# Exploring a minibinder against Fictibacillus DinB

The target is the damage-inducible protein DinB from Fictibacillus, possibly a single domain of it.

Target sequence: MNRITPILRQLEVANRSILNLIDSMEASDLDISLGQNKRNVRELLTHISSIYKADVLIMNETGQKEIEKFYSGHDPQTSGQIKERLTSNFEYLKDSIRHYREEDWLVVTTSWWGVSYSRYEWMLEILAHTYHHRGQLHTALSMNGKDLAVPLFE

The site combines helical target residues, including H47, E68, Y71, H129 and H133, with loop residues, including K38, R39, S72 to D75, W112 and W113. A 76-residue minibinder faces it mainly with its second and third helices.

Starting binder: SDISDMSPDELDDFIRRLAKEAVKYGNYRAIAIARAFGGLDAVSAPPFDAEAMDLSHLSEVQKRIAIRMVRDALDD

Structure prediction before any mutation:
Amino acid sequence: MNRITPILRQLEVANRSILNLIDSMEASDLDISLGQNKRNVRELLTHISSIYKADVLIMNETGQKEIEKFYSGHDPQTSGQIKERLTSNFEYLKDSIRHYREEDWLVVTTSWWGVSYSRYEWMLEILAHTYHHRGQLHTALSMNGKDLAVPLFE
Amino acid sequence: SDISDMSPDELDDFIRRLAKEAVKYGNYRAIAIARAFGGLDAVSAPPFDAEAMDLSHLSEVQKRIAIRMVRDALDD
Repeated sequence: MNRITPILRQLEVANRSILNLIDSMEASDLDISLGQNKRNVRELLTHISSIYKADVLIMNETGQKEIEKFYSGHDPQTSGQIKERLTSNFEYLKDSIRHYREEDWLVVTTSWWGVSYSRYEWMLEILAHTYHHRGQLHTALSMNGKDLAVPLFE
Repeated sequence: SDISDMSPDELDDFIRRLAKEAVKYGNYRAIAIARAFGGLDAVSAPPFDAEAMDLSHLSEVQKRIAIRMVRDALDD
């Protein structure tokens, strides 16, 4: 319990700053390319918006069929839809772990592709993964002339 | 976005190309995901052969999901 609180507080920082970066964007910024043959900003934000829920499902050994069902929905197309998905999936993450006791965090779970981490380490990976993509987003916007007055940390 | 226009054969070719790319770069996660969609054990040790994948059991929707998940792992 005590150790997860700092991780969750950092995820709140990451999530809020990403939402604020989206608010600083114009609609056309969604089409900014991250490079030759790479995702554009819309595709990157779509991926970011799925991390919280997808990785909770993975952390709890959700089967491949249920993960496929999660990915079978419609992708968000607008900044508003992306923000809505980020918000709802972050709430899903918080709700999913709300009742975890210390022993629940120590349980080792295995992804369907064979990686085994404690639930605590899965949460660290979610945090690291979210910040990694925030870095990509921030760089893409900055390199395309956007004024990024958004604080990245508290 | 280009995958929405692909025929079933083009989707199969794209999945195999992504799987070969995953092998080329040693992308462990992308390989495991490709194995799982190809009917192979994702944790199995033998050298992964993208041409051995059985894609015939996948619906068109599942093929598009496979492409997305493997591409995401390659781009992460």

All structures and binding outcomes here are computed predictions, not experimental measurements. Each variant is built from and compared with the current lead, initially the starting binder. Residues belong to the binder unless labelled as the target's.

## Variant 1

Q: F37 rests against target E68, R68 meets target Y71 and D75, and the binder's D75 pairs with target K38 and R39. Is predicted binding worse or better with F37A/R68D/D75N?

A: Worse, so the lead stays. No reliable bound arrangement emerges. Placing an acid opposite target D75 may cause repulsion, but the three substitutions cannot be separated here.

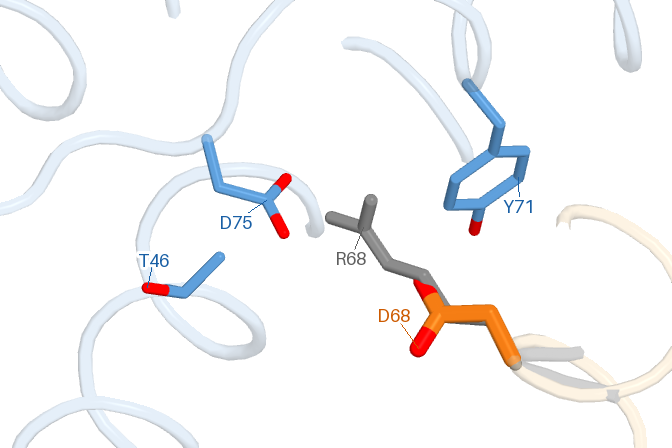
R68D laid onto the earlier pose beside target T46, Y71 and D75, with the old side chain gray, the new one orange and target residues blue. The close-ups each come from a single predicted structure, whose polar contacts are dashed; some don't hold up in repeat predictions, and the text doesn't count them.

## Variant 2

Q: D75, in helix 3, forms salt bridges with target K38 and R39. Would D75N alone disrupt modelled binding?

A: No, it looks undisturbed, and the lead stays. The neutral amide only grazes those residues, while I33 and F37 gain contacts with the target's tryptophans. This charge seems dispensable, which points to the other substitutions in variant 1.

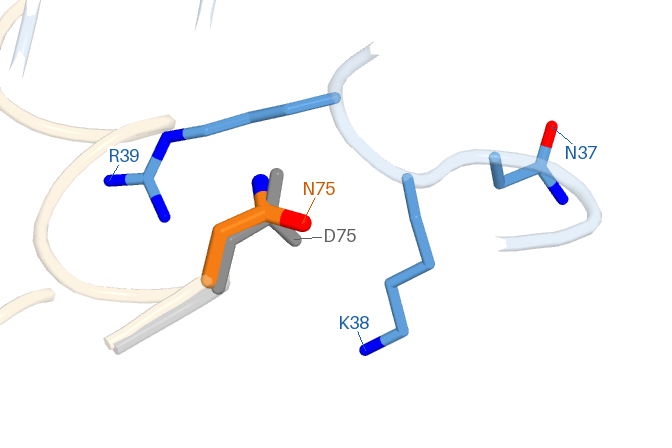
D75N with target N37, K38 and R39.

## Variant 3

Q: R68, in helix 3, lies against target Y71 and pairs with target D75. Is the target expected to be bound less tightly after R68K?

A: No, more tightly, and this becomes the lead. Lysine keeps both contacts and adds a hydrogen bond to the backbone of target Y71. Elsewhere, R29 and D72 gain polar contacts while Q62, D75 and D76 lose some. Lysine's compact charged tip may fit better between the target's acid and backbone.

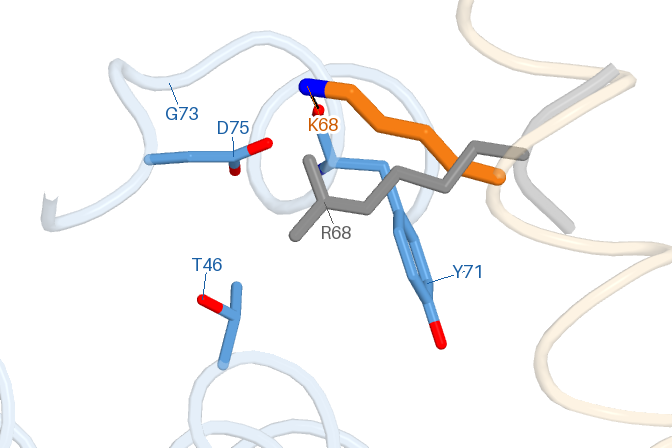
R68K with target T46, Y71, G73 and D75.

## Variant 4

Q: I33 touches target W112 and W113, F37 touches target E68, and K68 holds target Y71 and D75. Is I33Y/F37L/K68D a good or bad idea for predicted binding?

A: Bad idea; it drops sharply and the substitutions are discarded. The model finds no convincing placement. Charge reversal at 68 is again a suspect, though tyrosine could also crowd the tryptophans.

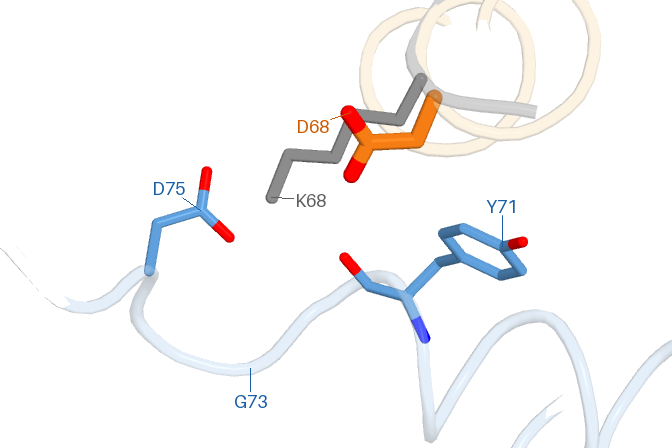
K68D laid onto the earlier pose beside target Y71, G73 and D75.

## Variant 5

Q: R29 pairs with target D55 and E125 and leans on target W113, A36 touches target W112, and K68 pairs with target D75. Is computed binding worse or better with R29H/A36Q/K68E?

A: Far worse, so the lead stands. The binding mode becomes uncertain. Two positive charges that faced target acids are gone and a small residue is enlarged, any of which could contribute.

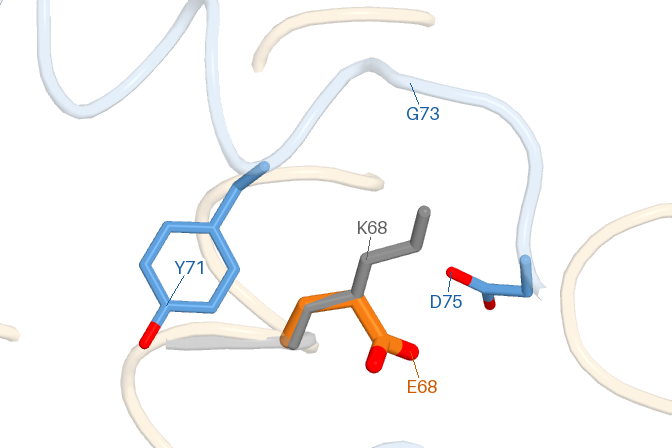
K68E laid onto the earlier pose beside target Y71, G73 and D75.

## Variant 6

Q: F37 contacts target E68, K68 contacts target Y71 and D75, and D72 links target R39, H47 and Y71. Would F37T/K68E/D72A disrupt predicted binding?

A: Yes, severely, and nothing is kept. No dependable complex is modelled. Helix 3 gives up two charge pairings, a plausible cause, although F37T may share the blame.

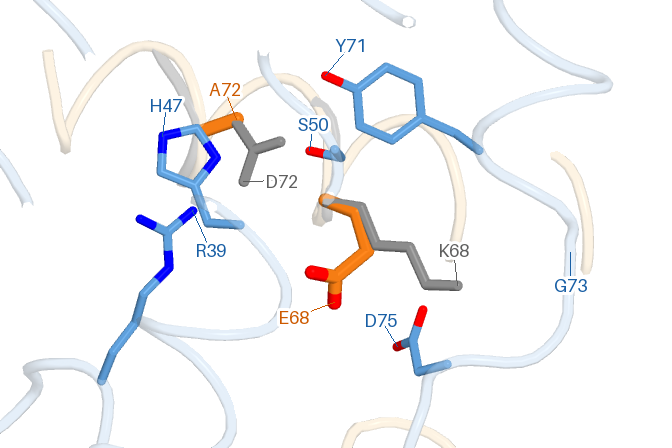
D72A and K68E laid onto the earlier pose beside target R39, H47, Y71 and D75.

## Variant 7

Q: A42 grazes target W113, I65 sits against target E68, Y71 and S72, D72 pairs with target R39, and D76 has no stable partner in this lead. Is the target expected to be bound less tightly after A42M/I65M/D72R/D76L?

A: Yes, much less tightly; the lead is retained. The binder's placement is unreliable. Arginine at 72 could repel target R39, but it is only one of four changes.

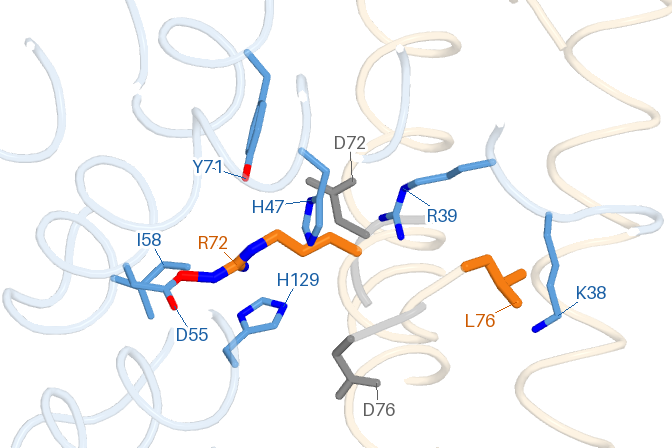
D72R and D76L with target residues including K38, R39, H47 and H129.

## Variant 8

Q: V61, in helix 3, makes no lasting target contact. Is V61E a good or bad idea for modelled binding?

A: Neither, really. Binding holds steady and the lead stays. Glutamate brushes target S72, and K68 gains a hydrogen bond to the backbone of target G73, apparently too little to matter.

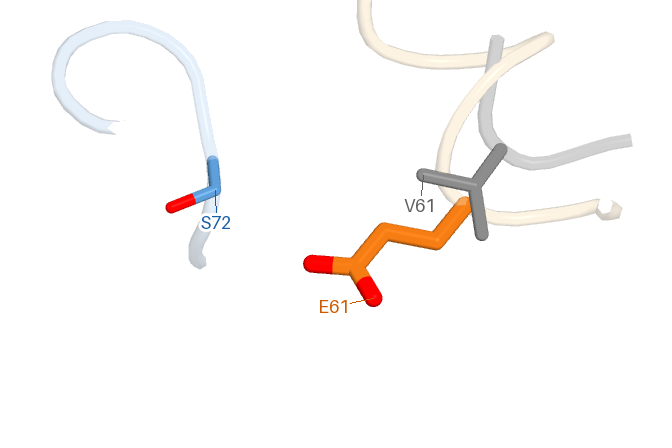
V61E with target S72.

## Variant 9

Q: S1 has no regular partner, A36 touches target W112, K68 holds target Y71 and D75, and M69 nestles against target I67, Y71 and W112. Is predicted binding worse or better with S1H/A36P/K68R/M69L?

A: Worse, and the variant is dropped. H1 stays unengaged, P36 only skims target Q64, R68 lacks lysine's backbone hydrogen bond, and L69 reaches only target Y71. Thinner hydrophobic packing may contribute, as may proline straining helix 2.

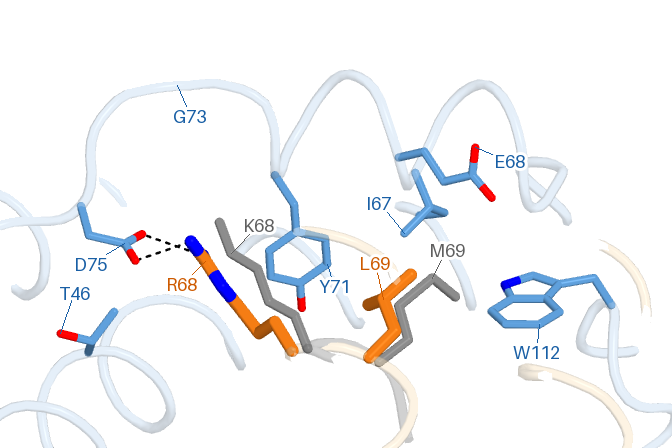
K68R and M69L with target residues including I67, Y71, D75 and W112.

## Variant 10

Q: Loop residues S4 and V43, like V61, lack consistent target contacts. Would S4N/V43Q/V61E disrupt computed binding?

A: No, it enhances binding, giving a new lead. N4 touches and hydrogen-bonds to target H74, E61 and K68 bond to the backbone of target G73, and Q43 has no steady partner. A better grip on this target loop may explain the gain. V61E alone makes no difference, so the other substitutions or their combination seem necessary.

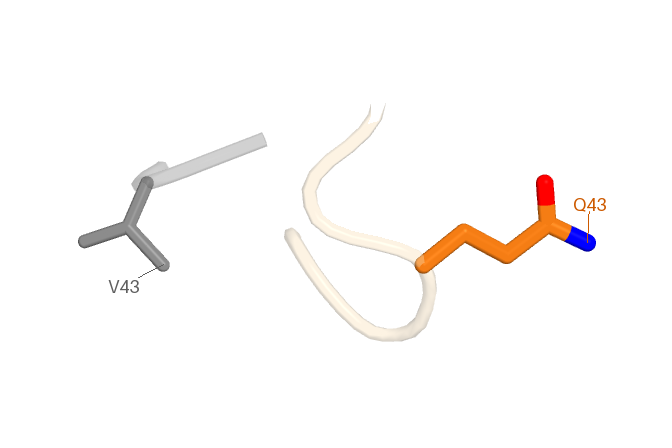
V43Q, with the old binder laid onto the new pose and no target residue close enough to draw.

## Variant 11

Q: A32, in helix 2, rests on target W113. Is the target expected to be bound less tightly after A32V?

A: No, more tightly, so A32V joins the lead. Valine touches the same tryptophan, while R29 loses its salt bridge to target D55. Extra nonpolar surface against the ring may help, though the contacts offer no clear explanation.

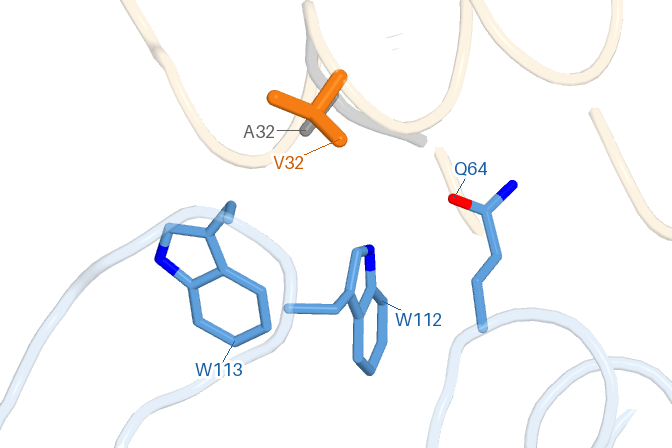
A32V with target Q64, W112 and W113.

## Variant 12

Q: Y28 grazes target W113, V32 rests on it, and I65 meets target E68, Y71 and S72. The binder's D75 now hydrogen-bonds to target H47, H129 and H133. Is Y28Q/V32A/I65V/D75L a good or bad idea for predicted binding?

A: Good idea; affinity is predicted to rise, and this becomes the lead. Q28 and A32 keep their predecessors' contacts, V65 retains target E68 and Y71, and Q62 regains a hydrogen bond to target E68. L75 lies against target R39, while D76 now engages the histidines. That division of labour may help, but no substitution is isolated. Valine at 32 is evidently not essential.

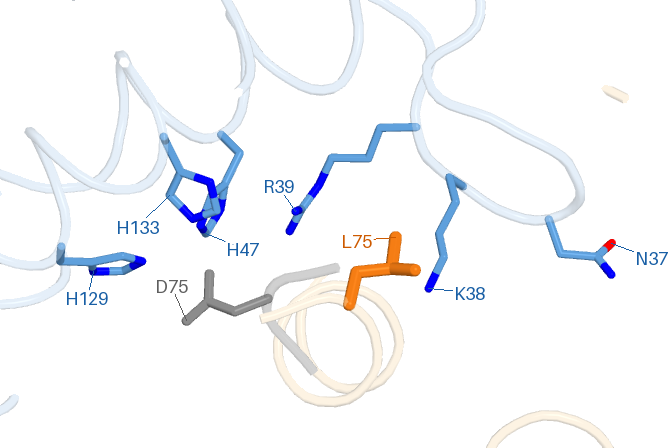
D75L with target residues including R39, H47, H129 and H133.

## Variant 13

Q: The terminal D76 pairs with target R39 and hydrogen-bonds to target H47, H129 and H133. Is modelled binding worse or better with D76N?

A: Worse, so aspartate stays. N76 makes only a backbone hydrogen bond to target H133. Because the two side chains are similar in size, the negative charge probably holds this network together.

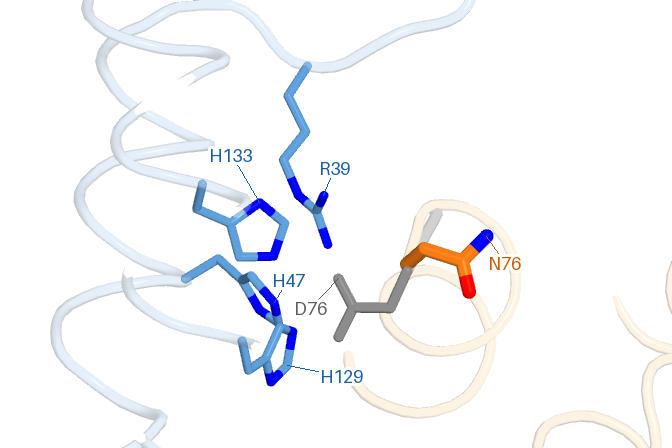
D76N with target R39, H47, H129 and H133.

## Variant 14

Q: L75, at the end of helix 3, lies along target R39. Would L75Y disrupt predicted binding?

A: Yes, severely, and leucine is kept. Tyrosine still touches target R39, but D76 loses its salt bridge there and its packing against target H47, while Q62 loses its bond to target E68. Aspartate, asparagine and leucine are all accommodated at 75 in other designs, so the bulkier ring may displace the neighbouring acid.

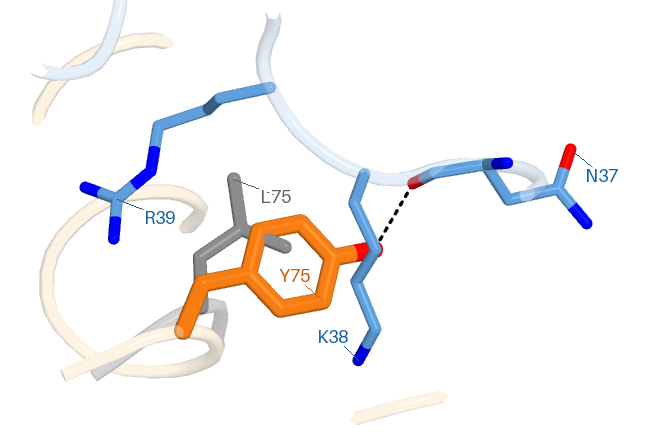
L75Y with target N37, K38 and R39.

## Variant 15

Q: P46 sits in a loop with no persistent target contact. Is the target expected to be bound less tightly after P46E?

A: No, about equally tightly; the lead is unchanged. E46 also finds no partner. A36 and Q43 pick up contacts with target W112, without evident benefit.

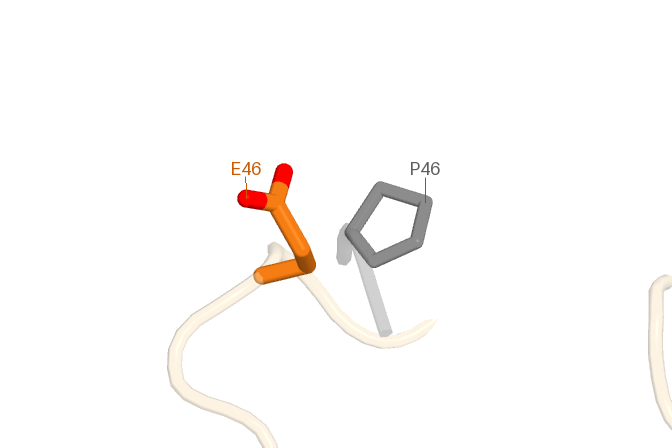
P46E, with no target residue close enough to draw.

## Variant 16

Q: F48, another loop residue, does not regularly touch the target. Is F48L a good or bad idea for computed binding?

A: Neither. Binding holds steady and F48 stays. Leucine likewise remains off the interface, which probably explains the indifference.

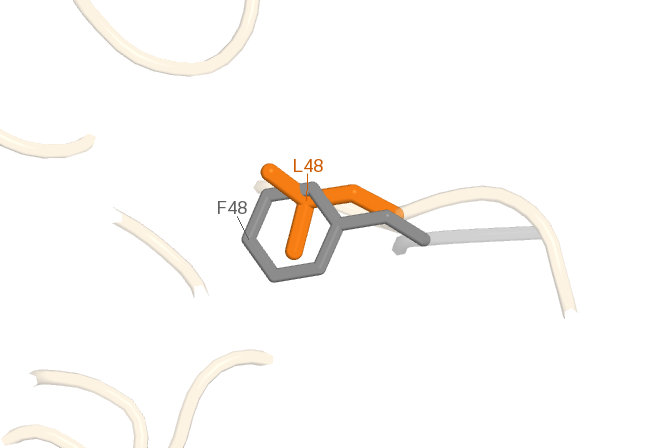
F48L, with no target residue close enough to draw.

## Variant 17

Q: S59, in the loop before helix 3, has no steady target partner. Is predicted binding worse or better with S59T?

A: Neither; it is essentially unchanged, and the lead stays. Threonine's added methyl group makes no lasting contact either.

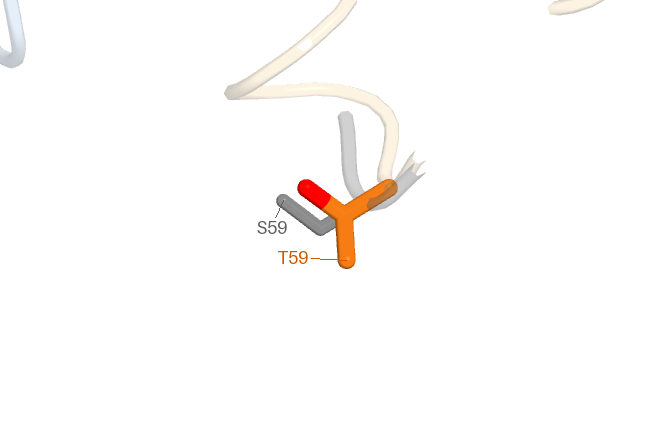
S59T, with no target residue close enough to draw.

## The final design and what the target favors

The best design is variant 12, which differs from the start by S4N/Y28Q/V43Q/V61E/I65V/R68K/D75L. Its predicted binding is far better than the starting binder's, and its interface is modelled with confidence.

Final binder: SDINDMSPDELDDFIRRLAKEAVKYGNQRAIAIARAFGGLDAQSAPPFDAEAMDLSHLSEEQKRVAIKMVRDALLD

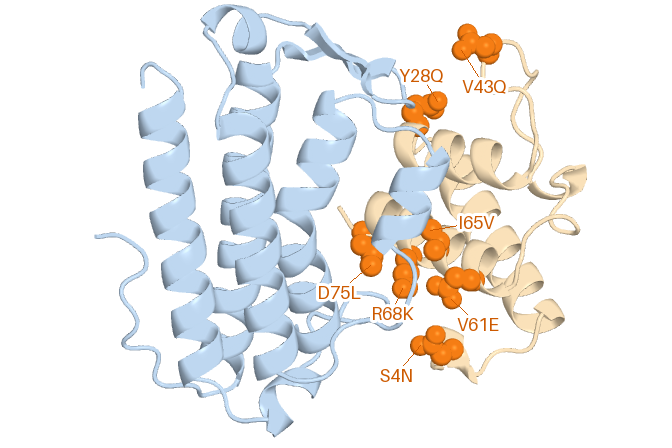
The final complex, with the target pale blue, the binder pale orange and side chains that differ from the start as orange spheres.

The predictions favor an interface carried by helix 3, with charges matched to the target. Lysine at 68 pairs with target D75 and bonds to the backbone of target Y71 and G73. Aspartates at 72 and 76 face target R39 and the nearby histidines, and R71 pairs with target E43. Single substitutions support K68 and D76 most directly.

Nonpolar packing complements these charges: V65 and M69 against target Y71, L75 against target R39, and I33 and M69 against target W112. R29 and a small residue at 32 cover target W113, while F37 and Q62 meet target E68. At the edge, polar N4 and E61 reach the target loop from S72 to H74.

The predictions argue against neutralizing D76 or putting a bulky ring at 75. Acids at 68 and loss of the acid at 72 also look unfavorable, though they appear only alongside other substitutions. The changes tried at loop positions 46, 48 and 59 make little predicted difference.